The target is a phosphotyrosine protein phosphatase I domain-containing protein from Actinomycetota.

Target sequence: MNIVVVCTGNVARSVMLGYMLITLGEASGQDWRVRTGGTHAIEGSAMSSRTRTALETIEELAGHHFNAHRSHQIDDDDVAWADVVVAVEAAHVHFLRRHFAPATPKVVQLHQFVRFAALDGSLNDQLAGLAMIEPDAAFDIVDPAGADQEFYNACALELWELAQVFALLVGEETD

Starting binder sequence: MEKRLRNFLSKFLRLYEEEGKSLEDFEEFVLELVDALKEYKGKGVSEEEWEELKEKIREKIKTGNKEELPEEIAKEISELL

Co-folded model of the target and the binder:
């Protein structure tokens, strides 16, 4: 399964979630590939220092090369490659629909997916079941940019909880 | 749901064993997953029912057969959801 994760700058929220999904996929024996991008990213930036510190508080994420991350502007190749595009805000969903209209059926808002996706069935069944739900800012993951370290840590913890439920929902049912 | 949960928990238990982590470490992971499920999938389930589930999980990990834990825990969670 090819997963694209999107936030604004690709230096905080989508980086956190990206490493979390790589970790959860590997730990649960899933064949997942993860890319991350931003709607308004500067190419080639490292993750923010407070993002890195927040990720380091989650022991399950140990062993990743956090210095290897470079920010990326989401593009047509990413969207075509993805089986699902996971945004963290309603505004990101609107951006993706506007700029990559054919991808609309596979674009989800993370929190809405976690709350409303069916507990059973394929990813395609889950996406079809969500097709009539409009993105909603009430389900946004708040941008930690400009806040203190404690806010970044809380953001990472919230994303870690969402990532675990997401991983369970899209995981294989194989015996 | 039950089959997904069982597979998920079985893989994590095996990973924890391979890394030399304890059943207490696995318990902590499972209880964190339950809290996340409570928050995002717990509509219509009382606080008391969630706490009863957690106590059942703690007891099963403390006294149970390690090979059966993923199936038993998945069943308890699925019955609540």
């Amino acid at each position: 399964m090819n997963i694209v994760v999107v936030c604004t700058g690709n230096v905080a929220r989508s980086v956190m979630l990206g490493y979390m999904l790589i970790t959860l996929g590997e730990a649960s024996g899933q064949d997942w590939r993860v890319r991350t991008g931003g709607t308004h990213a500067i190419e080639g930036s490292a993750m923010s220092s407070r993002t890195r510190t927040a990720l380091e508080t989650i022991e399950e994420l140990a062993g990743h090369h956090f210095n290897a991350h470079r920010s990326h502007q989401i593009d047509d190749d990413d969207v075509a490659w993805a089986d699902v595009v996971v945004a963290v805000e309603a505004a990101h969903v609107h951006f993706l629909r506007r700029h990559f209209a054919p991808a609309t059926p596979k674009v989800v808002q993370l929190h809405q997916f976690v709350r409303f996706a069916a507990l059973d069935g394929s990813l395609n069944d889950q996406l079809a079941g969500l097709a009539m739900i409009e993105p909603d800012a009430a389900f946004d993951i708040v941008d930690p940019a400009g806040a203190d370290q404690e806010f970044y840590n809380a953001c990472a913890l919230e994303l870690w909880e969402l990532a675990q439920v997401f991983a369970l929902l899209v995981g294989e049912e194989t015996d | 749901m039950e089959k997904r949960l069982r597979n998920f928990l079985s893989k994590f238990l095996r990973l924890y064993e391979e890394e030399g982590k304890s059943l207490e470490d696995f318990e902590e992971f499972v209880l964190e997953l339950v809290d996340a499920l409570k928050e995002y999938k717990g509509k219509g389930v009382s606080e008391e029912e969630w706490e009863e589930l957690k106590e059942k999980i703690r007891e099963k990990i403390k006294t149970g057969n390690k090979e059966e834990l993923p199936e038993e825990i998945a069943k308890e969670i699925s019955e609540l959801l």

All structures and binding effects described here come from computation, and none has been measured.

## Candidate 1: position 40

The swap is leucine in place of Tyr40, on the binder's second helix, where the tyrosine lies against the target's His111, Val114, Arg115, Glu161 and Leu162. Predicted affinity falls sharply. Leucine keeps Val114 and Leu162 and reaches Val165, but loses the polar residues. It is probably too short to bridge these target helices as the ring does.

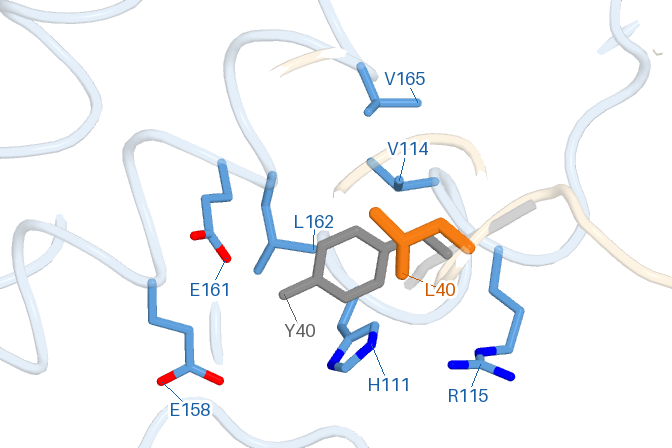
Leucine in place of Tyr40 near target His111, Val114, Arg115 and Leu162, with the old side chain gray, the new one orange and the target's residues blue. Throughout, dashed lines are the polar contacts of just the one model drawn; only those that persist from model to model count as bonds in the text.

## Candidate 2: positions 1 and 41

Phenylalanine goes in place of both Met1 and Lys41. At the binder's N-terminus, Met1 touches target Leu119 and Leu168, and its backbone hydrogen-bonds to Asp120. Lys41, on the second helix, hydrogen-bonds to the target backbone at Val114, Arg115 and Ala117 while resting on Leu119 and Val165.

Predicted binding is much weaker. Phe1 preserves the methionine's contacts, whereas Phe41 keeps only the nonpolar ones, and binder Leu37 loses Val165 and Leu168. The missing hydrogen bonds are the likelier cause, though neither swap is isolated.

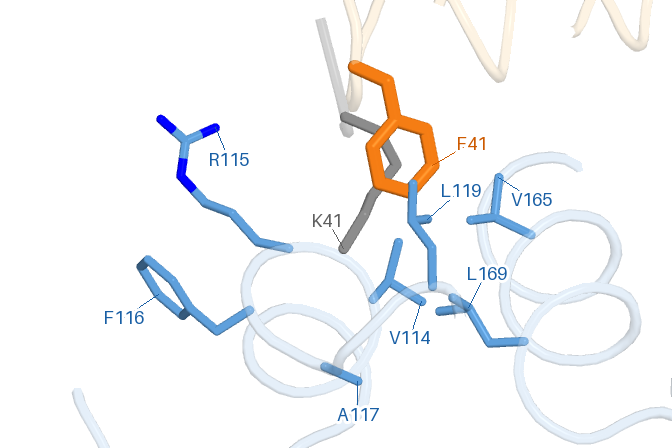
Phenylalanine in place of Lys41, with target Val114, Arg115, Ala117 and Leu119.

## Candidate 3: positions 15 and 41

Here phenylalanine is in place of Leu15, a first-helix residue touching target Ala27, and again in place of Lys41, the partner of the target backbone. This is a far poorer predicted binder. Phe15 still meets Ala27, while Phe41 again forms no hydrogen bonds and binder Leu37 loses its packing. The repetition casts suspicion on position 41 and leaves Phe15 hard to judge.

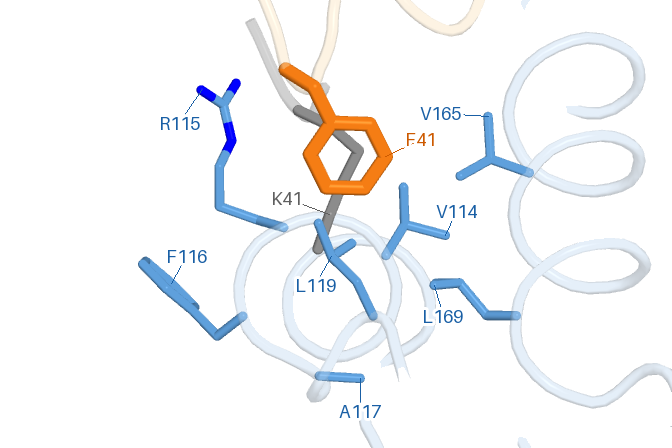
Phenylalanine in place of Lys41, beside target Val114, Arg115, Ala117 and Val165.

## Candidate 4: position 41

The only swap is tyrosine in place of Lys41, whose amine meets the target backbone where a helix gives way to a loop. Predicted affinity drops steeply. The complex cannot be modelled reliably, so the new contacts are unknown. Carbonyls at a helix end generally welcome a flexible, positively charged donor, and a rigid ring with a hydroxyl is plausibly a poor substitute.

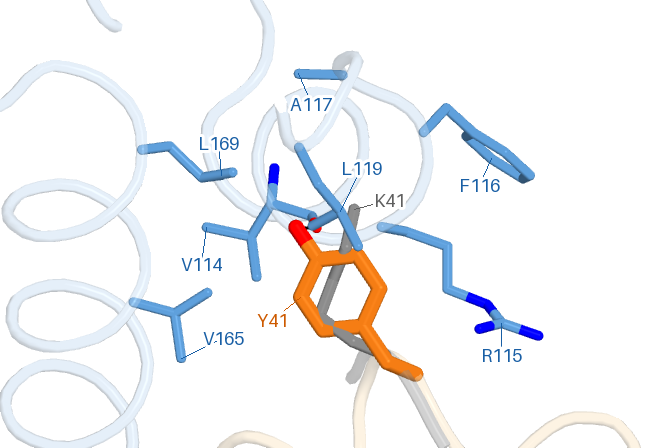
Tyrosine in place of Lys41, with target Val114, Arg115 and Ala117.

## Candidate 5: positions 5 and 8

The first helix receives arginine in place of Leu5 and valine in place of Phe8. Both old residues touch target Leu168, and Phe8 also meets Ser28 and Ala167.

The pair is expected to reduce affinity greatly. Arg5 lies along target Leu119, Leu168 and Leu169 and hydrogen-bonds to their backbone, but binder Arg4 loses its bond to Leu119. Val8 touches Leu168 and Gly171. Crowding a charge among leucines, next to another arginine, may cost more than the new bonds return, although valine could contribute.

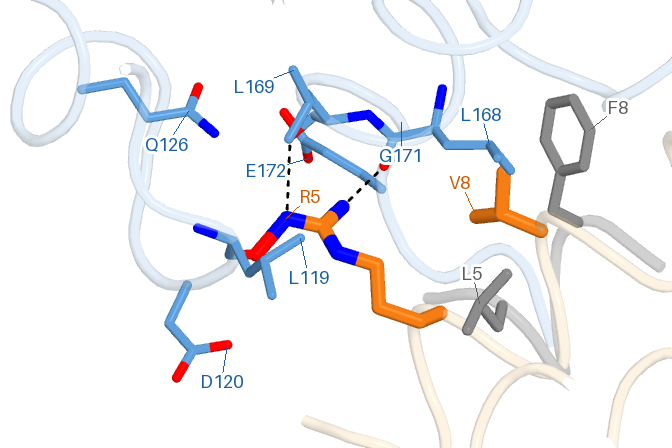
Arginine in place of Leu5 and valine in place of Phe8, near target Leu119, Leu168, Leu169 and Gly171.

## Candidate 6: positions 6 and 11

This candidate has methionine in place of Arg6 and histidine in place of Lys11, both on the first helix. Arg6 forms a salt bridge with Asp175 in the target's acidic tail, and Lys11 rests on target Ser28. Predicted binding is essentially unchanged, so the starting design remains the incumbent. Met6 finds no lasting partner, while His11 keeps Ser28 and adds a hydrogen bond to Thr174. A loss and a gain may be cancelling.

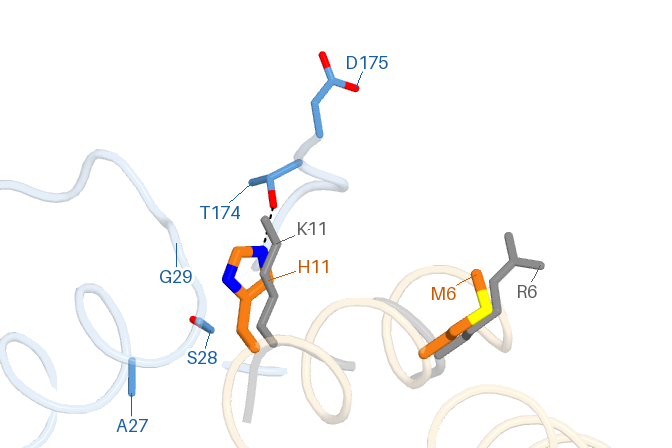
Methionine in place of Arg6 and histidine in place of Lys11, with target Ser28, Thr174 and Asp175.

## Candidate 7: position 40

Tryptophan goes in place of Tyr40, which spans the target from His111, Val114 and Arg115 across to Glu161 and Leu162. The result is a much poorer predicted binder. The larger ring loses Arg115 and Glu161, and neighboring binder Glu39 loses its salt bridge to Arg115, despite some new contacts elsewhere. With leucine also disfavored, the site seems to need tyrosine's particular shape or hydroxyl.

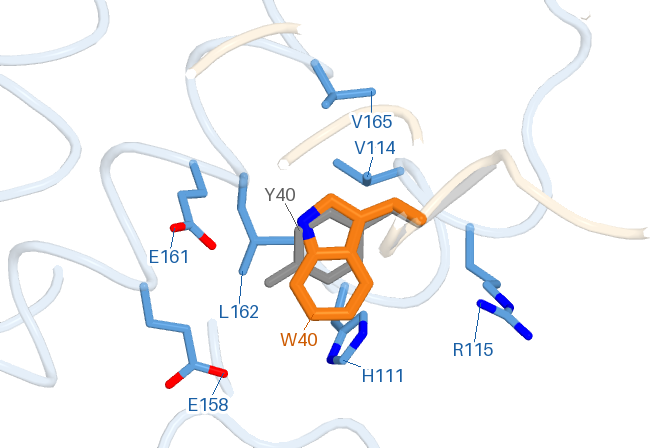
Tryptophan in place of Tyr40, among target His111, Val114, Arg115, Glu161 and Leu162.

## Candidate 8: position 8

The swap is asparagine in place of Phe8, whose ring contacts target Ser28, Ala167 and Leu168. Predicted affinity holds about level, and the incumbent stays. Asn8 gives up Ala167 and Leu168 but hydrogen-bonds to the backbone of Ser28, while binder Met1 and Arg4 change partners. The ring appears dispensable, perhaps because these polar contacts compensate.

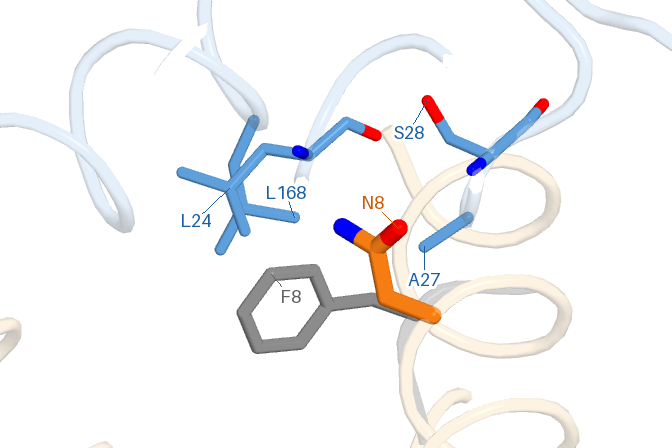
Asparagine in place of Phe8 near target Ser28 and Leu168, with the old binder laid onto the new pose.

## Candidate 9: positions 12 and 41

Glutamate in place of Phe12 accompanies tyrosine in place of Lys41. Phe12, on the binder's first helix, covers target Leu24, Ala27 and Ser28, and Lys41 bonds to the target backbone around Arg115. Predicted binding is far weaker, and no trustworthy arrangement of the complex emerges. Tyr41 does this alone, so little can be concluded about Glu12, though a charge seems ill suited to that largely nonpolar patch.

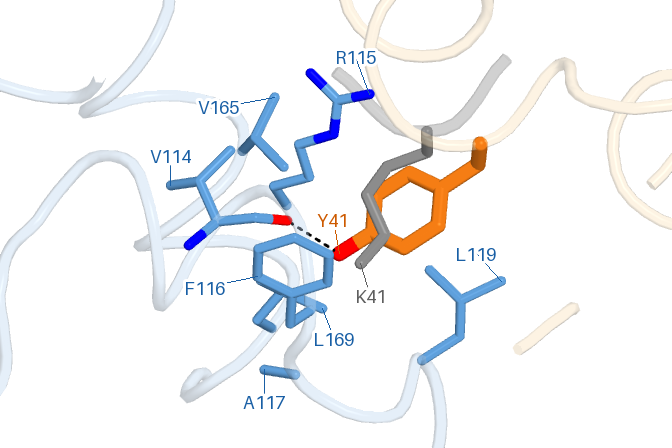
Tyrosine in place of Lys41, near target Val114, Arg115, Ala117 and Leu119.

## Candidate 10: position 11

Histidine goes in place of Lys11, which touches target Ser28, this time with binder Arg6 retained. Predicted affinity rises, and this candidate becomes the incumbent. His11 lies against Ser28 and Gly29 and hydrogen-bonds to Thr174. Nearby, binder Asn7 gains a bond to the Ser28 backbone and Phe8 reaches Leu24, though Arg4 loses Glu173. The compact ring probably helps by linking the end of a target helix to the tail. The comparison also suggests that losing Arg6 masked this benefit in candidate 6.

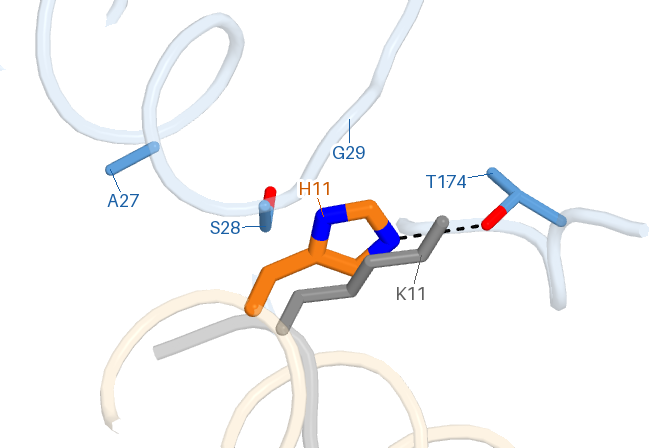
Histidine in place of Lys11, with target Ser28, Gly29 and Thr174.

## Candidate 11: positions 7 and 8

The swaps are methionine in place of Asn7 and valine in place of Phe8. In the incumbent, Asn7 hydrogen-bonds to target Ser28 and Thr174 and touches Glu173, while Phe8 meets Leu24, Ser28 and Leu168.

Predicted binding stays much the same, and neither swap is kept. Met7 settles on Ser28 and Gly29, Val8 settles on Ala27 and Ser28, and binder Arg4 regains its salt bridge with Glu173. This region seems adaptable. Valine's acceptance here points toward Arg5 as the trouble in candidate 5, although the backgrounds differ.

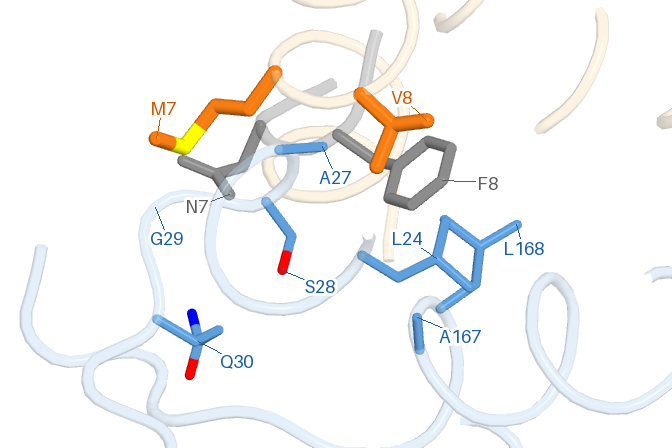
Methionine in place of Asn7 and valine in place of Phe8, near target Ala27, Ser28 and Gly29.

## Candidate 12: position 39

The second helix takes proline in place of Glu39, which holds target Arg115 through a salt bridge and a backbone hydrogen bond. This is expected to reduce affinity severely. Pro39 only grazes Arg115, and binder Tyr40 loses Glu161. Besides removing the charge, proline probably distorts the helix just before Tyr40 and Lys41.

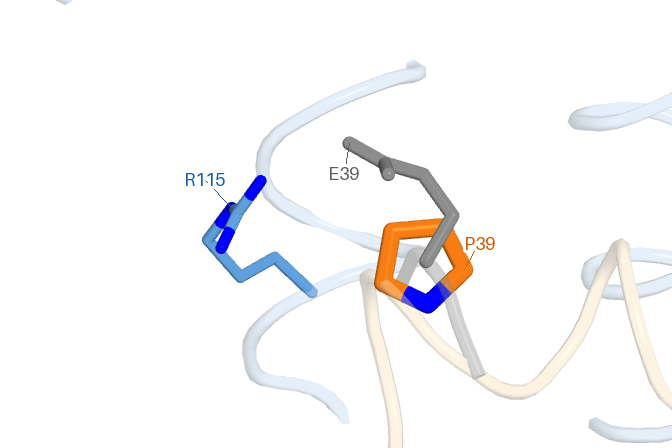
Proline in place of Glu39, with target Arg115.

## Candidate 13: positions 39 and 81

This candidate carries aspartate in place of Glu39, the partner of target Arg115, and phenylalanine in place of Leu81, the binder's C-terminal residue, which only brushes target Leu119. Predicted affinity falls. Phe81 now sits against Leu119. Asp39 keeps the backbone hydrogen bond but loses the salt bridge and lies near the target's negatively charged Glu161. The shorter acid probably puts its charge in a worse spot, though the swaps are not separated.

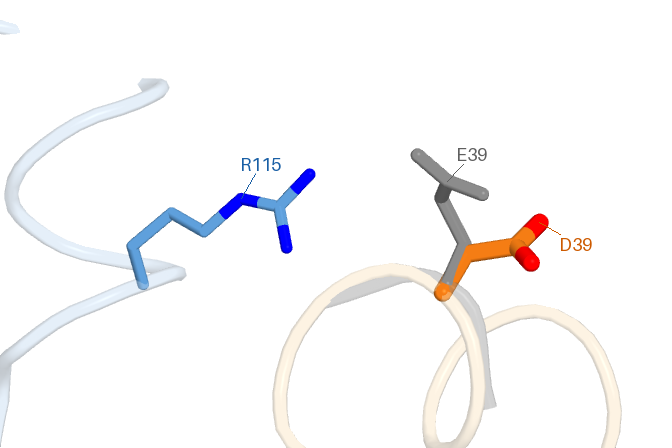
Aspartate in place of Glu39, with target Arg115.

## Candidate 14: positions 1 and 29

Tyrosine goes in place of both Met1 and Phe29. Met1 contacts target Leu119 and Asp120, while Phe29, on the second helix, is barely within reach of target Glu60 and Gln164. Predicted binding weakens greatly. Yet Tyr1 keeps the methionine's contacts and Tyr29 adds a hydrogen bond to Gln164. The contacts do not explain the decline, and it cannot be assigned to either swap.

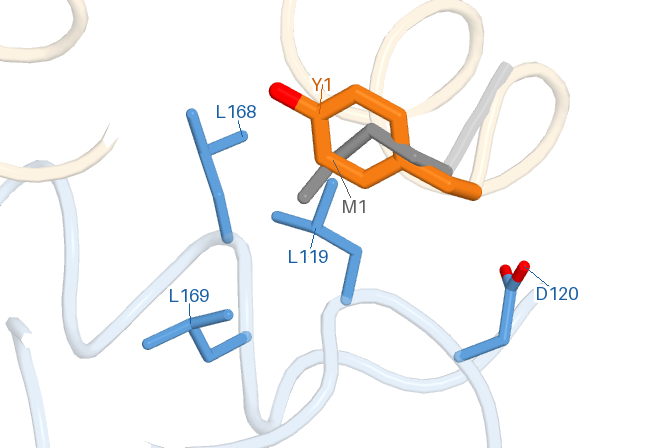
Tyrosine in place of Met1, near target Leu119 and Asp120.

## Candidate 15: position 39

The swap is leucine in place of Glu39, the acid paired with target Arg115. It makes a poorer predicted binder. Leu39 scarcely reaches Arg115 or Glu161, and binder Tyr40 also loses Arg115. Leucine suits helices, which may be why the penalty is milder than with proline. Every replacement tried here loses the salt bridge, suggesting that glutamate's charge and reach both matter.

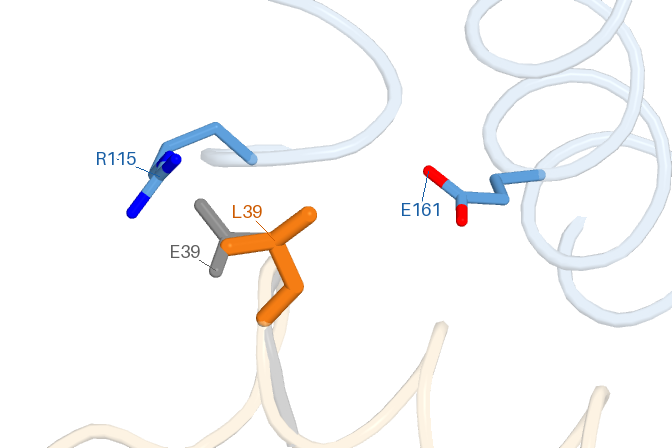
Leucine in place of Glu39, with target Arg115 and Glu161.

## Candidate 16: position 12

Methionine goes in place of Phe12, which in the incumbent covers target Leu24 and Ala27. Predicted affinity is far lower. Met12 loses Leu24 and hardly meets Ala27, and gains elsewhere, including a hydrogen bond from binder Tyr16 to target Glu60, do not compensate. A flexible nonpolar chain apparently cannot replace the broad face of the ring.

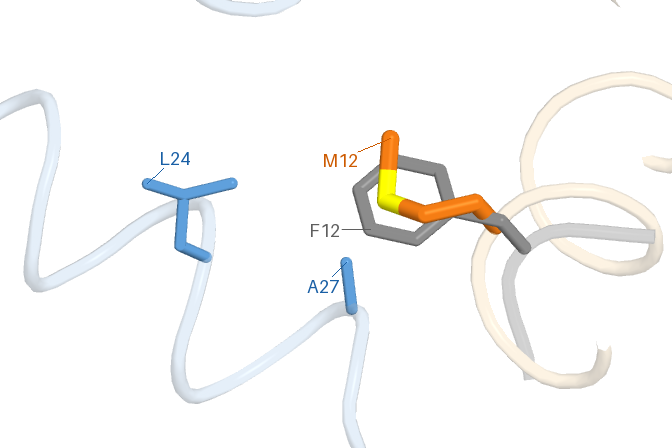
Methionine in place of Phe12, with target Leu24 and Ala27.

## Candidate 17: positions 12 and 81

Histidine in place of Phe12 is paired with isoleucine in place of Leu81. Phe12 rests on target Leu24 and Ala27, and Leu81 is at the edge of target Leu119. The combination is expected to reduce affinity by a wide margin. Ile81 makes closer contact with Leu119, but His12 retains only Ala27. As with methionine, losing Leu24 is a plausible cause, though an effect of Ile81 cannot be excluded.

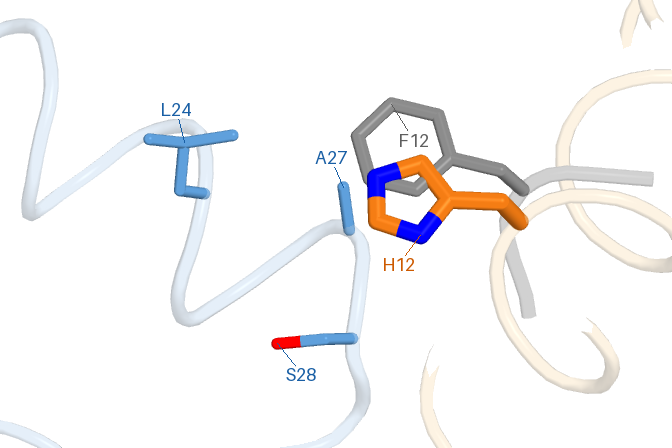
Histidine in place of Phe12, near target Leu24, Ala27 and Ser28.

## Candidate 18: positions 7 and 41

The swaps are serine in place of Asn7 and arginine in place of Lys41. Asn7 engages target Ser28, Glu173 and Thr174. Lys41 hydrogen-bonds to the backbone of target Val114, Arg115 and Ala117 and touches Leu119 and Val165.

Predicted binding is stronger, and this candidate becomes the incumbent. Ser7 lets go of Ser28 but keeps Glu173 and the bonds to Thr174. Arg41 preserves the backbone bonds and lies against Arg115 and Leu119. Unlike the aromatic replacements, arginine remains a long, positive donor, which probably suits this helix end. Either swap, or both, could supply the gain.

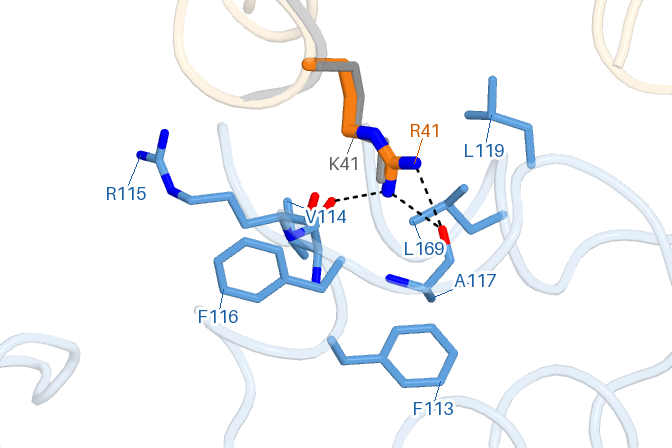
Arginine in place of Lys41, with target Val114, Arg115, Ala117 and Leu119.

## The resulting design

Candidate 18 is the best overall, carrying Ser7, His11 and Arg41. It is a far better predicted binder than the starting design, and its interface is modelled with confidence.

Final binder sequence: MEKRLRSFLSHFLRLYEEEGKSLEDFEEFVLELVDALKEYRGKGVSEEEWEELKEKIREKIKTGNKEELPEEIAKEISELL

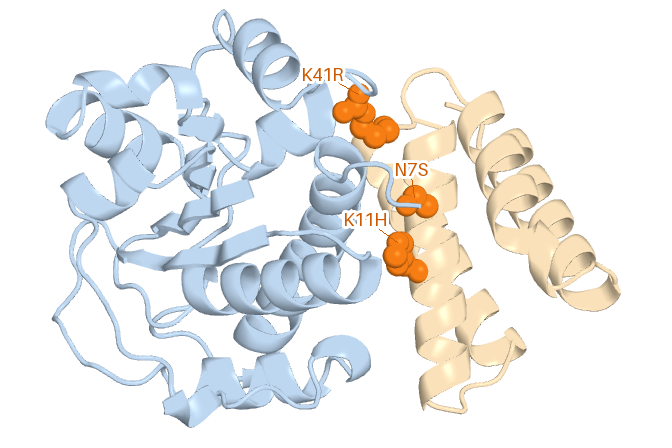
The whole final complex, with the target pale blue, the binder pale orange and the side chains that differ from the start as orange spheres.

## What the target wants

On the binder's second helix, the predictions favor glutamate at 39 to pair with target Arg115, tyrosine at 40 to bridge the helices bearing Val114 and Leu162, and arginine or lysine at 41 to bond to the backbone at Val114, Arg115 and Ala117.

On the first helix, they favor phenylalanine at 12 over target Ala27 and histidine at 11 between Ser28 and Thr174. Less directly, they support keeping leucine at 5 against Leu168 and arginine at 6 for the acidic tail. Positions 7 and 8 are more permissive, with serine at 7 maintaining the hydrogen bonds to Thr174.

The predictions argue against aromatic rings at 41, leucine or tryptophan at 40, a less substantial nonpolar face at 12, and anything that breaks the salt bridge at 39, especially proline. Added contacts at positions 29 and 81 appear only in designs with weaker predicted binding, so a new contact alone is little reason to keep a swap.